# Reading a nanobody interface with ribosomal protein uL30

The target is large ribosomal subunit protein uL30 from a Nitrososphaeria archaeon.

Target sequence: MSEEPRCLLVVRLRGPSGTSEEIEYSLRLIRLKRSNWATLVRNEPSQLGLLRKVAPYVTWGEPDPKVLAAVLEKRAETWNGVPKEKAYEELGCRDALELATKVCSGEIDLKALWFRFKPYFRLHPPKGGLKRSIKRFYGDKGEAGYRGPAINDLVIRMV

Starting nanobody, numbered sequentially along the chain: QVQLQESGGGLVQAGGSLRLSCAASGTINSINTMGWYRQAPGKERELVASITGVGYANYADSVKGRFTISRDNAKNTVYLQMNSLKPEDTAVYYCAVRVVISPAYYEPKRYWGQGTQVTVSS

Modelled complex:
């Protein structure tokens, strides 16, 4: 049994304009090509290393299954236009909440998820806007970097 | 630089209850997960229960329905309510937390309490 979430929810805050080639390459590795795009990364050392490298450009934290379910329902895109209900069924799930719960626990691996869904979520800009600078870190009058459970408060405003 | 203060252990009769507490303090940006582990003599330390910052809880099969984990994020404190205790629950119980010191350099680190003895007599 895992003691922590198996994945992290990541949102890109700063767009490609003015971003170095090295940073943009790292963001493309985790499939975040534009601002307001989100994804899930495995809570594993290699992925944490990528997050550290791009920390000034993204924010992340532990997903709440209910928030991830809302993202799946409203923003997730399947391959080849397959209806989401069929994608849930093919993953052994009845709905988005069951899928989100199993992804958060690690019962469904991200590789299996990305076989059915595109590995990014195109989110709406946050309702009410961002309250702090995107050029400073969370907890230091900014929005960037690790924010823990507060990632869910942000993401629900972007669904 | 995280300190964990555990309390609530002791001796109890089978069928009884205990409530463990663990408060985290020190230089903390965020606490990722909090949990309880236990280790009986000659056994490996095992996860009993864990809880995320959003309240998602996981339990070992051996304690489901009898133990309840909860946390108070404002106080950085985690609790384990242990009901219907059995002699096989006898162990040293350790609080564990994963913390992030800096949001710029995400590297969660696990900290352990010193442990508190729980003894369940038959």
């Amino acid at each position: 049994m895992s003691e922590e979430p198996r994945c992290l929810l990541v949102v890109r805050l700063r767009g490609p304009s003015g971003t170095s080639e090295e940073i943009e390459y790292s963001l493309r590795l985790i499939r975040l090509k534009r601002s307001n795009w989100a994804t899930l990364v495995r809570n594993e050392p290699s992925q944490l290393g990528l997050l550290r490298k791009v920390a000034p450009y993204v924010t992340w934290g532990e997903p709440d299954p209910k928030v991830l379910a809302a993202v799946l329902e409203k923003r997730a895109e399947t391959w080849n236009g397959v209806p989401k209900e069929k994608a849930y069924e093919e993953l052994g799930c009845r709905d988005a909440l069951e899928l989100a719960t199993k992804v958060c626990s690690g019962e469904i691996d991200l590789k299996a998820l990305w076989f059915r869904f595109k590995p990014y979520f195109r989110l709406h800009p946050p309702k009410g806007g961002l309250k702090r600078s995107i050029k400073r870190f969370y907890g230091d009058k900014g929005e960037a970097g690790y924010r823990g459970p507060a990632i869910n408060d942000l993401v629900i405003r972007m669904v | 630089q995280v300190q964990l203060q555990e309390s609530g252990g002791g001796l109890v009769q089978a069928g009884g209850s205990l409530r463990l507490s663990c408060a985290a303090s020190g230089t903390i940006n965020s606490i990722n997960t909090m949990g309880w582990y236990r280790q009986a003599p000659g056994k490996e330390r095992e996860l009993v229960a864990s809880i995320t910052g959003v309240g998602y809880a996981n339990y070992a099969d051996s304690v489901k329905g009898r133990f309840t984990i909860s946390r108070d994020n404002a106080k950085n404190t985690v609790y384990l309510q242990m009901n219907s205790l059995k002699p096989e629950d006898t162990a040293v119980y350790y609080c564990a937390v994963r913390v992030v010191i800096s949001p710029a350099y995400y590297e969660p680190k696990r900290y352990w309490g010193q442990g508190t003895q729980v003894t369940v007599s038959s």

Every structure and every change in binding described here comes from prediction, not measurement.

## The target's N-terminus and Tyr146 loop

The first mutant changes the binder's Thr33 to Gly in CDR1, and Val100 to Thr and Arg110 to His in CDR3. Predicted binding is weaker than for the starting design. Originally, Arg110 forms a salt bridge with target Glu3, Val100 rests on target Tyr146, and Thr33 only grazes the target's N-terminus. Histidine is mostly uncharged and may forfeit the bridge, but the mutant has no reliable pose to inspect.

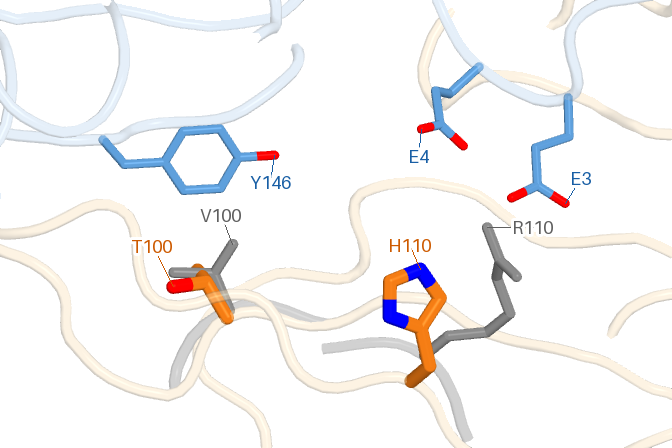
Arg110 to His and Val100 to Thr, overlaid on the earlier pose, with old side chains gray, new ones orange, and target Glu3, Glu4 and Tyr146 blue. The close-ups each come from a single predicted structure, whose polar contacts are dashed; the text follows the consensus of the predictions, so the two can differ.

Asn32 to Val in CDR1, with Gly53 to Ser and Asn58 to Asp in CDR2, scores above the starting design. Position 32 trades a hydrogen bond to target Glu62 for nonpolar contact with target Pro5. Ser53 takes over bonding to that glutamate and meets target Pro149, while position 58 stays against target Met1. The exchange seems to add packing without abandoning a polar partner. All three substitutions enter the running best.

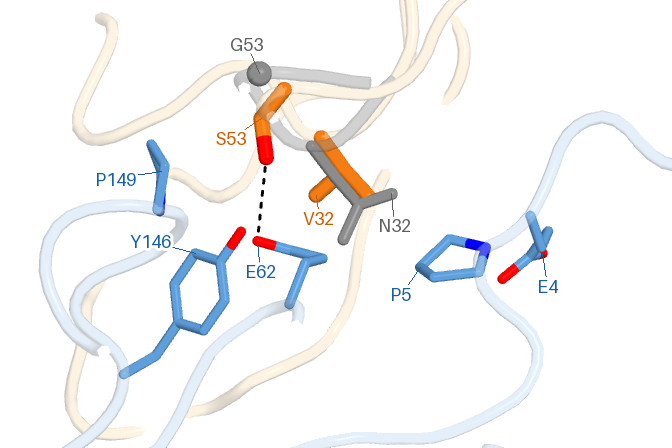
Asn32 to Val and Gly53 to Ser, near target Pro5, Glu62 and Pro149.

Combining Thr33 to Asn, Asp58 to Asn and Val100 to Phe gives a far poorer predicted binder. In the running best, Thr33 hydrogen-bonds to the backbone of target Glu3, Asp58 touches target Met1, and Val100 touches target Tyr146. Larger side chains at 33 and 100 may not fit, although the mutant cannot be placed confidently.

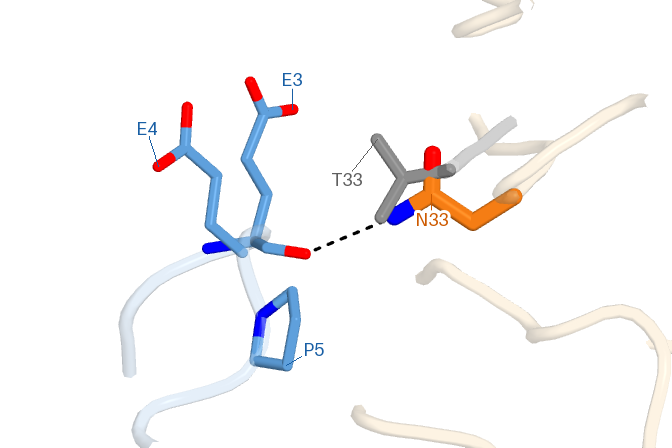
Thr33 to Asn, beside target Glu3, Glu4 and Pro5.

With Pro103 to Arg alone, in CDR3, predicted binding is stronger. Proline lies against target Tyr146, their backbones joined by a hydrogen bond. Arginine preserves that bond, packs against target Phe137 and Tyr138, and adds hydrogen bonds to the target backbone at Tyr138 and Tyr146. Its long, donor-rich side chain appears well suited to a loop offering both rings and carbonyls. Arg103 is carried forward.

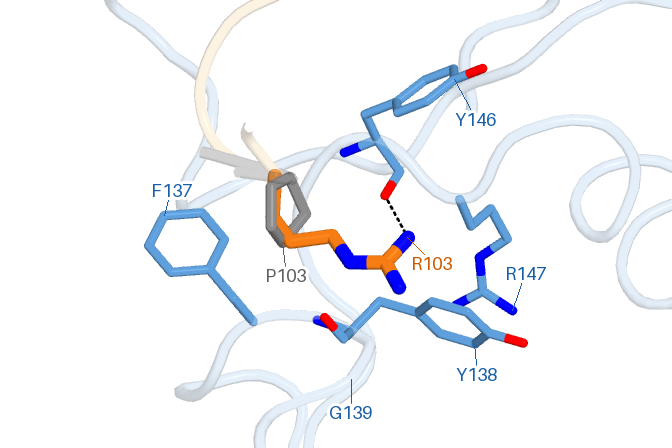
Pro103 to Arg, with target Phe137, Tyr138 and Tyr146.

Arg98 to Tyr, Ala104 to Val and Arg110 to Ile, all in CDR3, together score far below the running best. Arg98 normally forms salt bridges with target Glu3 and Glu4, Arg110 pairs with target Glu3, and Ala104 touches target Phe137. No dependable pose emerges, but removing positive charge beside this acidic tail is a plausible cause.

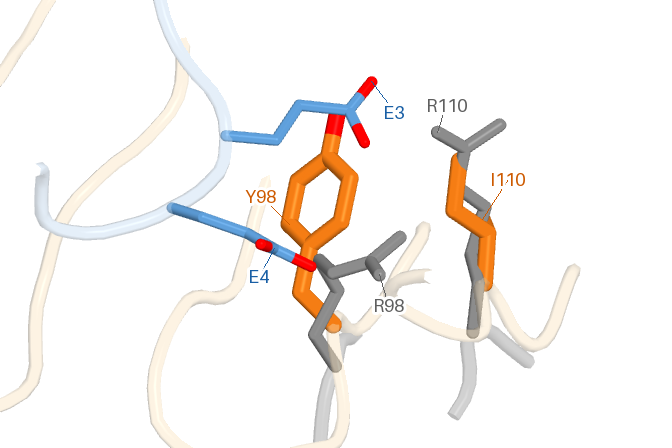
Arg98 to Tyr and Arg110 to Ile, overlaid on the earlier pose by target Glu3 and Glu4.

Reversing a charge with Asp58 to Lys weakens predicted binding. Lysine still touches target Met1 and adds a hydrogen bond to the backbone of target Ser2, while binder Thr33 loses its bond to the backbone of target Glu3. The local gain may not repay the disturbance nearby.

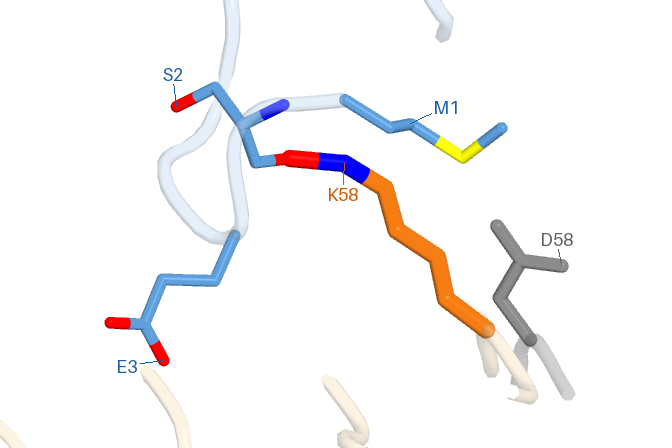
Asp58 to Lys, beside target Met1, Ser2 and Glu3.

Pro108 to Lys, in CDR3, leaves predicted binding about the same. Proline hardly reaches target Glu4, whereas lysine forms a salt bridge with it. Such bridges can yield little because both charges must shed water. Other contacts also shift: binder Ser53 gains a hydrogen bond to target Glu62, while binder Ser30 leaves target Tyr146. The running best stays as it is.

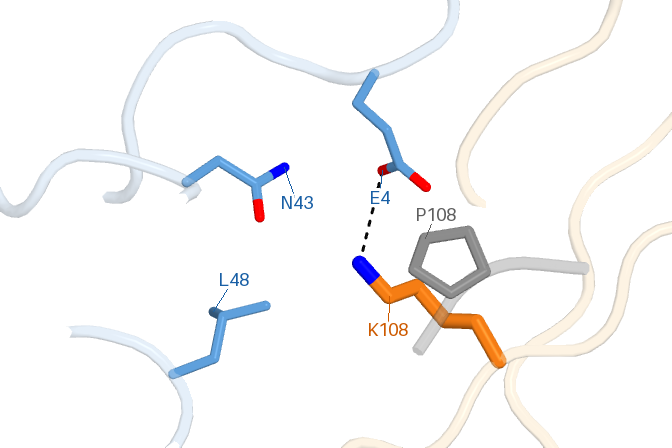
Pro108 to Lys, with target Glu4, Asn43 and Leu48.

## The surface around target Pro65 and Pro149

Val54 to His, in CDR2, makes a much poorer predicted binder. Valine sits against target Asp64 and Pro149. The histidine mutant has no trustworthy pose, but since this is the only substitution, the site seems to suit a compact aliphatic group better than a larger, polar ring.

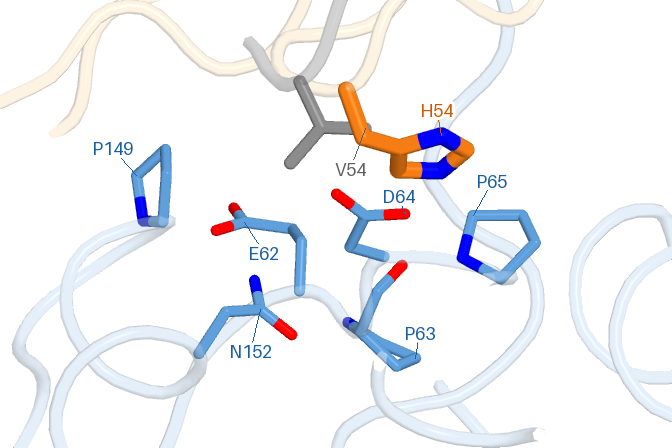
Val54 to His, near target Glu62, Asp64 and Pro149.

Next come Ser30 to Leu in CDR1, and Tyr56 to Ser and Tyr59 to Thr in CDR2. Predicted binding is far weaker. Leucine cannot reproduce Ser30's hydrogen bond to target Tyr146, and serine offers target Pro65 less surface than Tyr56 does. Tyr59 only skims target Met1. With the mutant's placement uncertain, these remain possible explanations only.

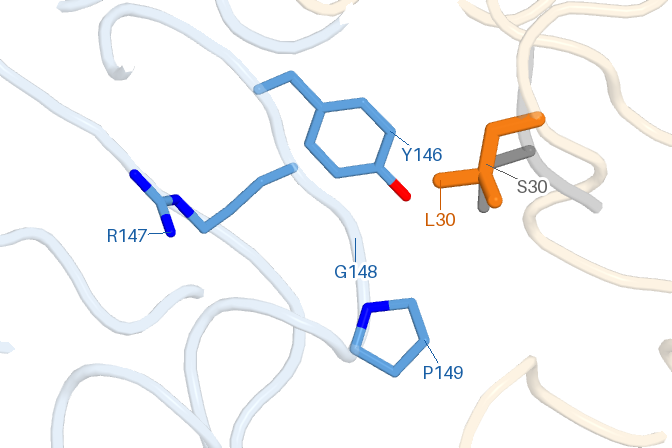
Ser30 to Leu, near target Tyr146, Arg147 and Pro149.

A mutant carrying Ser30 to Phe, Asp58 to Met and Arg103 to Met scores far below the running best. The original residues contact target Tyr146, Met1 and the Tyr138 loop, respectively. No convincing complex is modelled, but phenylalanine and methionine lack the side-chain donors of Ser30 and Arg103, which may contribute.

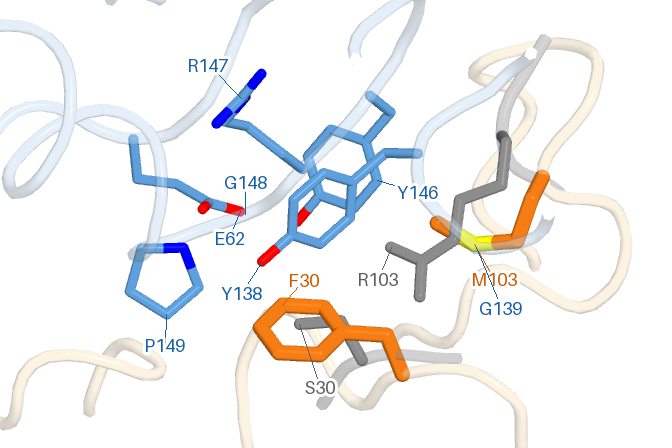
Arg103 to Met and Ser30 to Phe, with target Tyr138, Tyr146 and Pro149.

After Ser50 to Ile and Ser53 to Asp in CDR2, plus Arg98 to Lys, predicted binding is much weaker. The pose is unresolved, and each substitution is suspect. Isoleucine adds bulk near target Met1 and Ser2, and aspartate brings negative charge near target Glu62. Lysine keeps arginine's charge but lacks the broad guanidinium group that can span target Glu3 and Glu4.

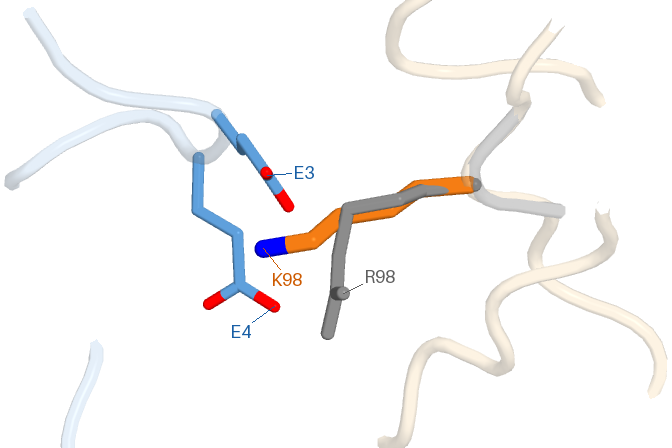
Arg98 to Lys, overlaid on the earlier pose by target Glu3 and Glu4.

Tyr56 to Val, with Tyr105 to Thr and Pro108 to Lys in CDR3, gives a far better predicted binder. Val56 keeps tyrosine's contact with target Pro65 and adds target Cys104 and Ser105, all helical residues. Thr105 stays against target Arg52 and gains a backbone hydrogen bond to it, while Lys108 pairs with target Glu4. Lys108 alone made little difference, so the gain probably involves the smaller residues at 56 or 105, perhaps by allowing a closer fit. This mutant becomes the running best.

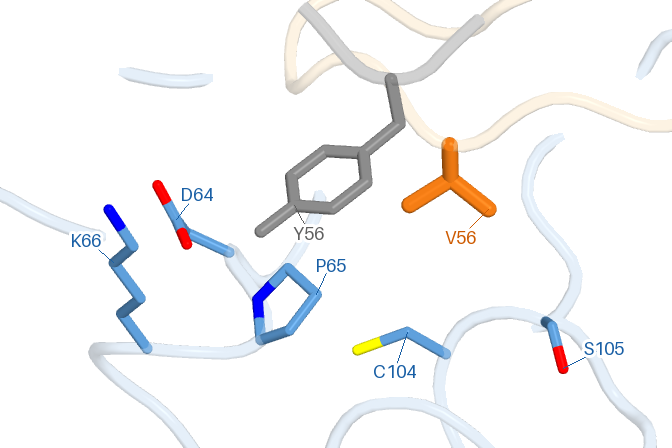
Tyr56 to Val, with target Pro65, Cys104 and Ser105.

Val56 to Phe scores below the new running best. The ring retains valine's partners and also reaches target Thr101, but binder Thr33 loses contact with target Glu4, and framework Leu47 with target Ser2. Extra bulk here may shift the binder's seating on the N-terminus, consistent with the earlier gain when tyrosine was replaced.

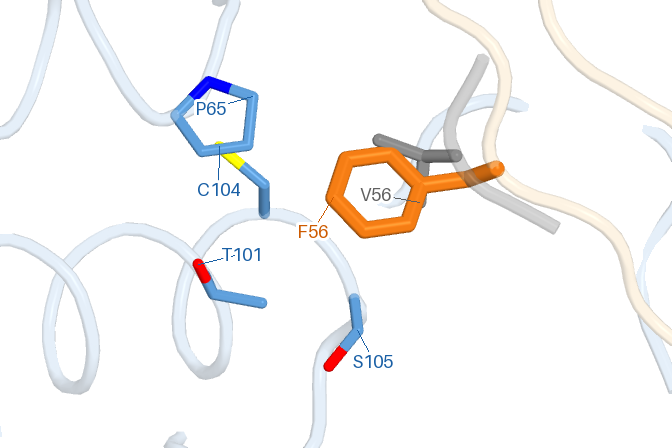
Val56 to Phe, with target Pro65, Thr101, Cys104 and Ser105.

Changing Val32 to Arg, Val56 to Gln and Arg103 to Ala greatly weakens predicted binding. Position 32 leaves target Pro5 for target Tyr146 and Pro149, and Gln56 retains only target Cys104. Ala103 keeps the backbone-to-backbone bond with target Tyr146 but loses arginine's side-chain bond. The new contacts apparently fail to offset these losses.

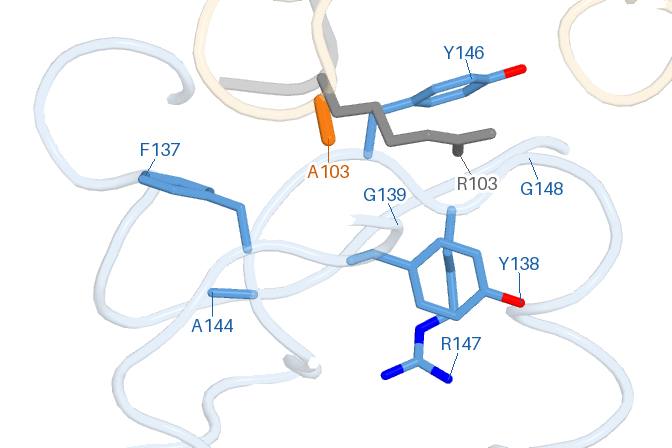
Arg103 to Ala, with target Phe137, Tyr138 and Tyr146.

Thr33 to Ser, Val54 to Ile and Arg103 to Met produce a much poorer predicted binder. Ser33 still bonds to the target backbone but, lacking threonine's methyl group, no longer packs against target Glu3 and Glu4. Ile54 exchanges target Asp64 for Pro63, and nearby Val56 loses target Pro65 and Cys104. Met103 touches target Tyr146 without hydrogen bonding. Even conservative substitutions may loosen a fit, though their share here is unknown.

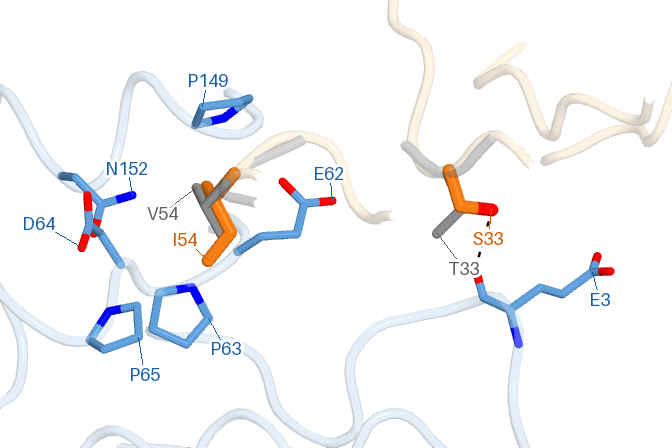
Val54 to Ile and Thr33 to Ser, with target Glu3, Pro63, Asp64 and Pro149.

The combination of Val32 to Pro, Thr52 to Val and Val54 to Tyr scores far below the running best. Positions 32 and 52 both remain against target Pro5, while Tyr54 gives up target Glu62 and reaches target Asn152. These modest shifts do not explain so large a drop, though a ring at 54 again accompanies a loss, and proline may constrain CDR1.

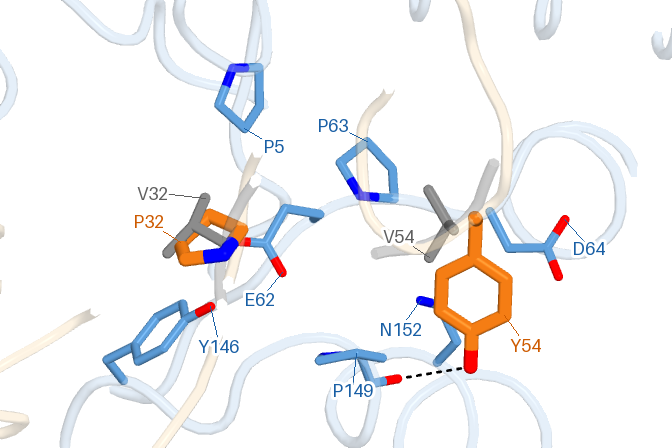
Val54 to Tyr and Val32 to Pro, with target Pro5, Glu62, Pro149 and Asn152.

## The charges at target Glu3, Glu4 and Arg52

With Ser50 to Glu, Thr105 to Asp and Arg110 to Glu, predicted binding is far weaker. In the running best, Ser50 bonds to the backbone of target Ser2, Thr105 meets target Arg52, and Arg110 pairs with target Glu3. Aspartate might suit the target arginine, but the new glutamates probably repel the acidic tail. There is no reliable pose to confirm this.

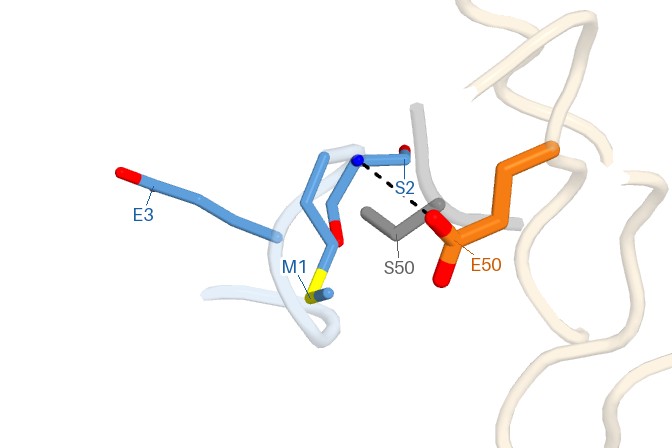
Ser50 to Glu, beside target Met1, Ser2 and Glu3.

Arg98 to Phe, Thr105 to Tyr and Lys108 to Ala make a far poorer predicted binder. The substitutions remove charges that pair with target Glu3 and Glu4 and restore a bulky ring near target Arg52. The binding geometry is uncertain, but lost salt bridges are again a likely contributor.

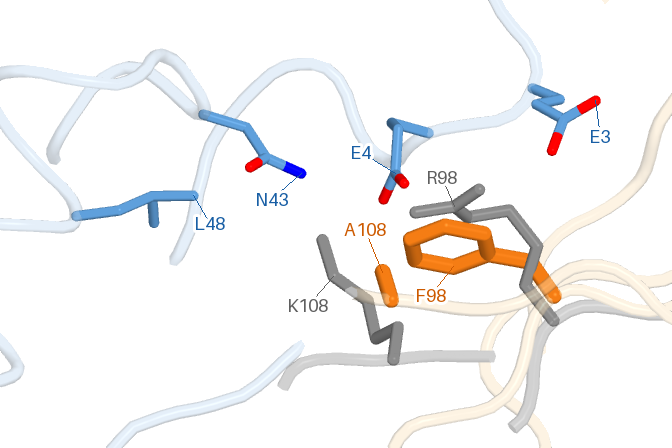
Arg98 to Phe and Lys108 to Ala, overlaid on the earlier pose by target Glu3 and Glu4.

## The whole interface

The overall best design carries Asn32 to Val, Gly53 to Ser, Tyr56 to Val, Asn58 to Asp, Pro103 to Arg, Tyr105 to Thr and Pro108 to Lys. Its predicted binding is far stronger than the starting design's, and its interface is modelled with confidence.

Final sequence: QVQLQESGGGLVQAGGSLRLSCAASGTINSIVTMGWYRQAPGKERELVASITSVGVADYADSVKGRFTISRDNAKNTVYLQMNSLKPEDTAVYYCAVRVVISRATYEKKRYWGQGTQVTVSS

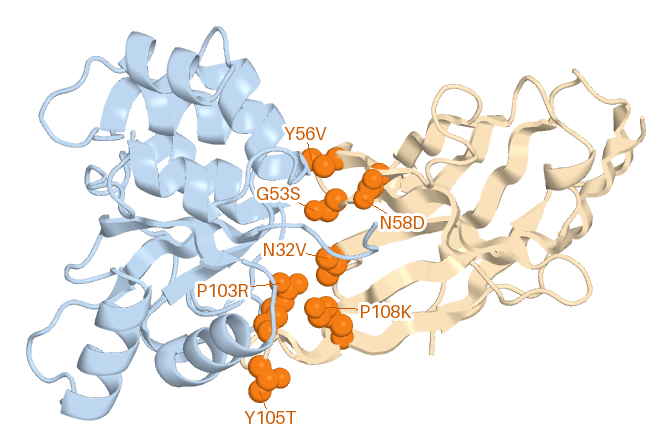
The final complex, with the target pale blue, the binder pale orange, and side chains that differ from the start as orange spheres.

The predictions favor positive charge facing target Glu3 and Glu4, supplied by binder Arg98 and Arg110, with Lys108 adding little on its own. Thr33 and Ser50 hydrogen-bond to the tail's backbone, and Asp58, preferred over lysine, pairs with target Arg6 in the final model.

At the target's aromatic loop, they favor Arg103, which combines packing with hydrogen bonds and is the only substitution shown to help alone. Binder Tyr106 lies against target Leu8, Leu48, Trp60 and Tyr146, though its importance is untested.

Elsewhere they favor compact side chains: Val32 against target Pro5, Ser53 and Val54 by target Glu62 and Pro149, Val56 against target Pro65 and Cys104, and Thr105 by target Arg52. They argue against rings at binder positions 54 and 56 and, on the less direct evidence of combined substitutions, against removing the arginines or adding glutamates beside the target's acidic tail.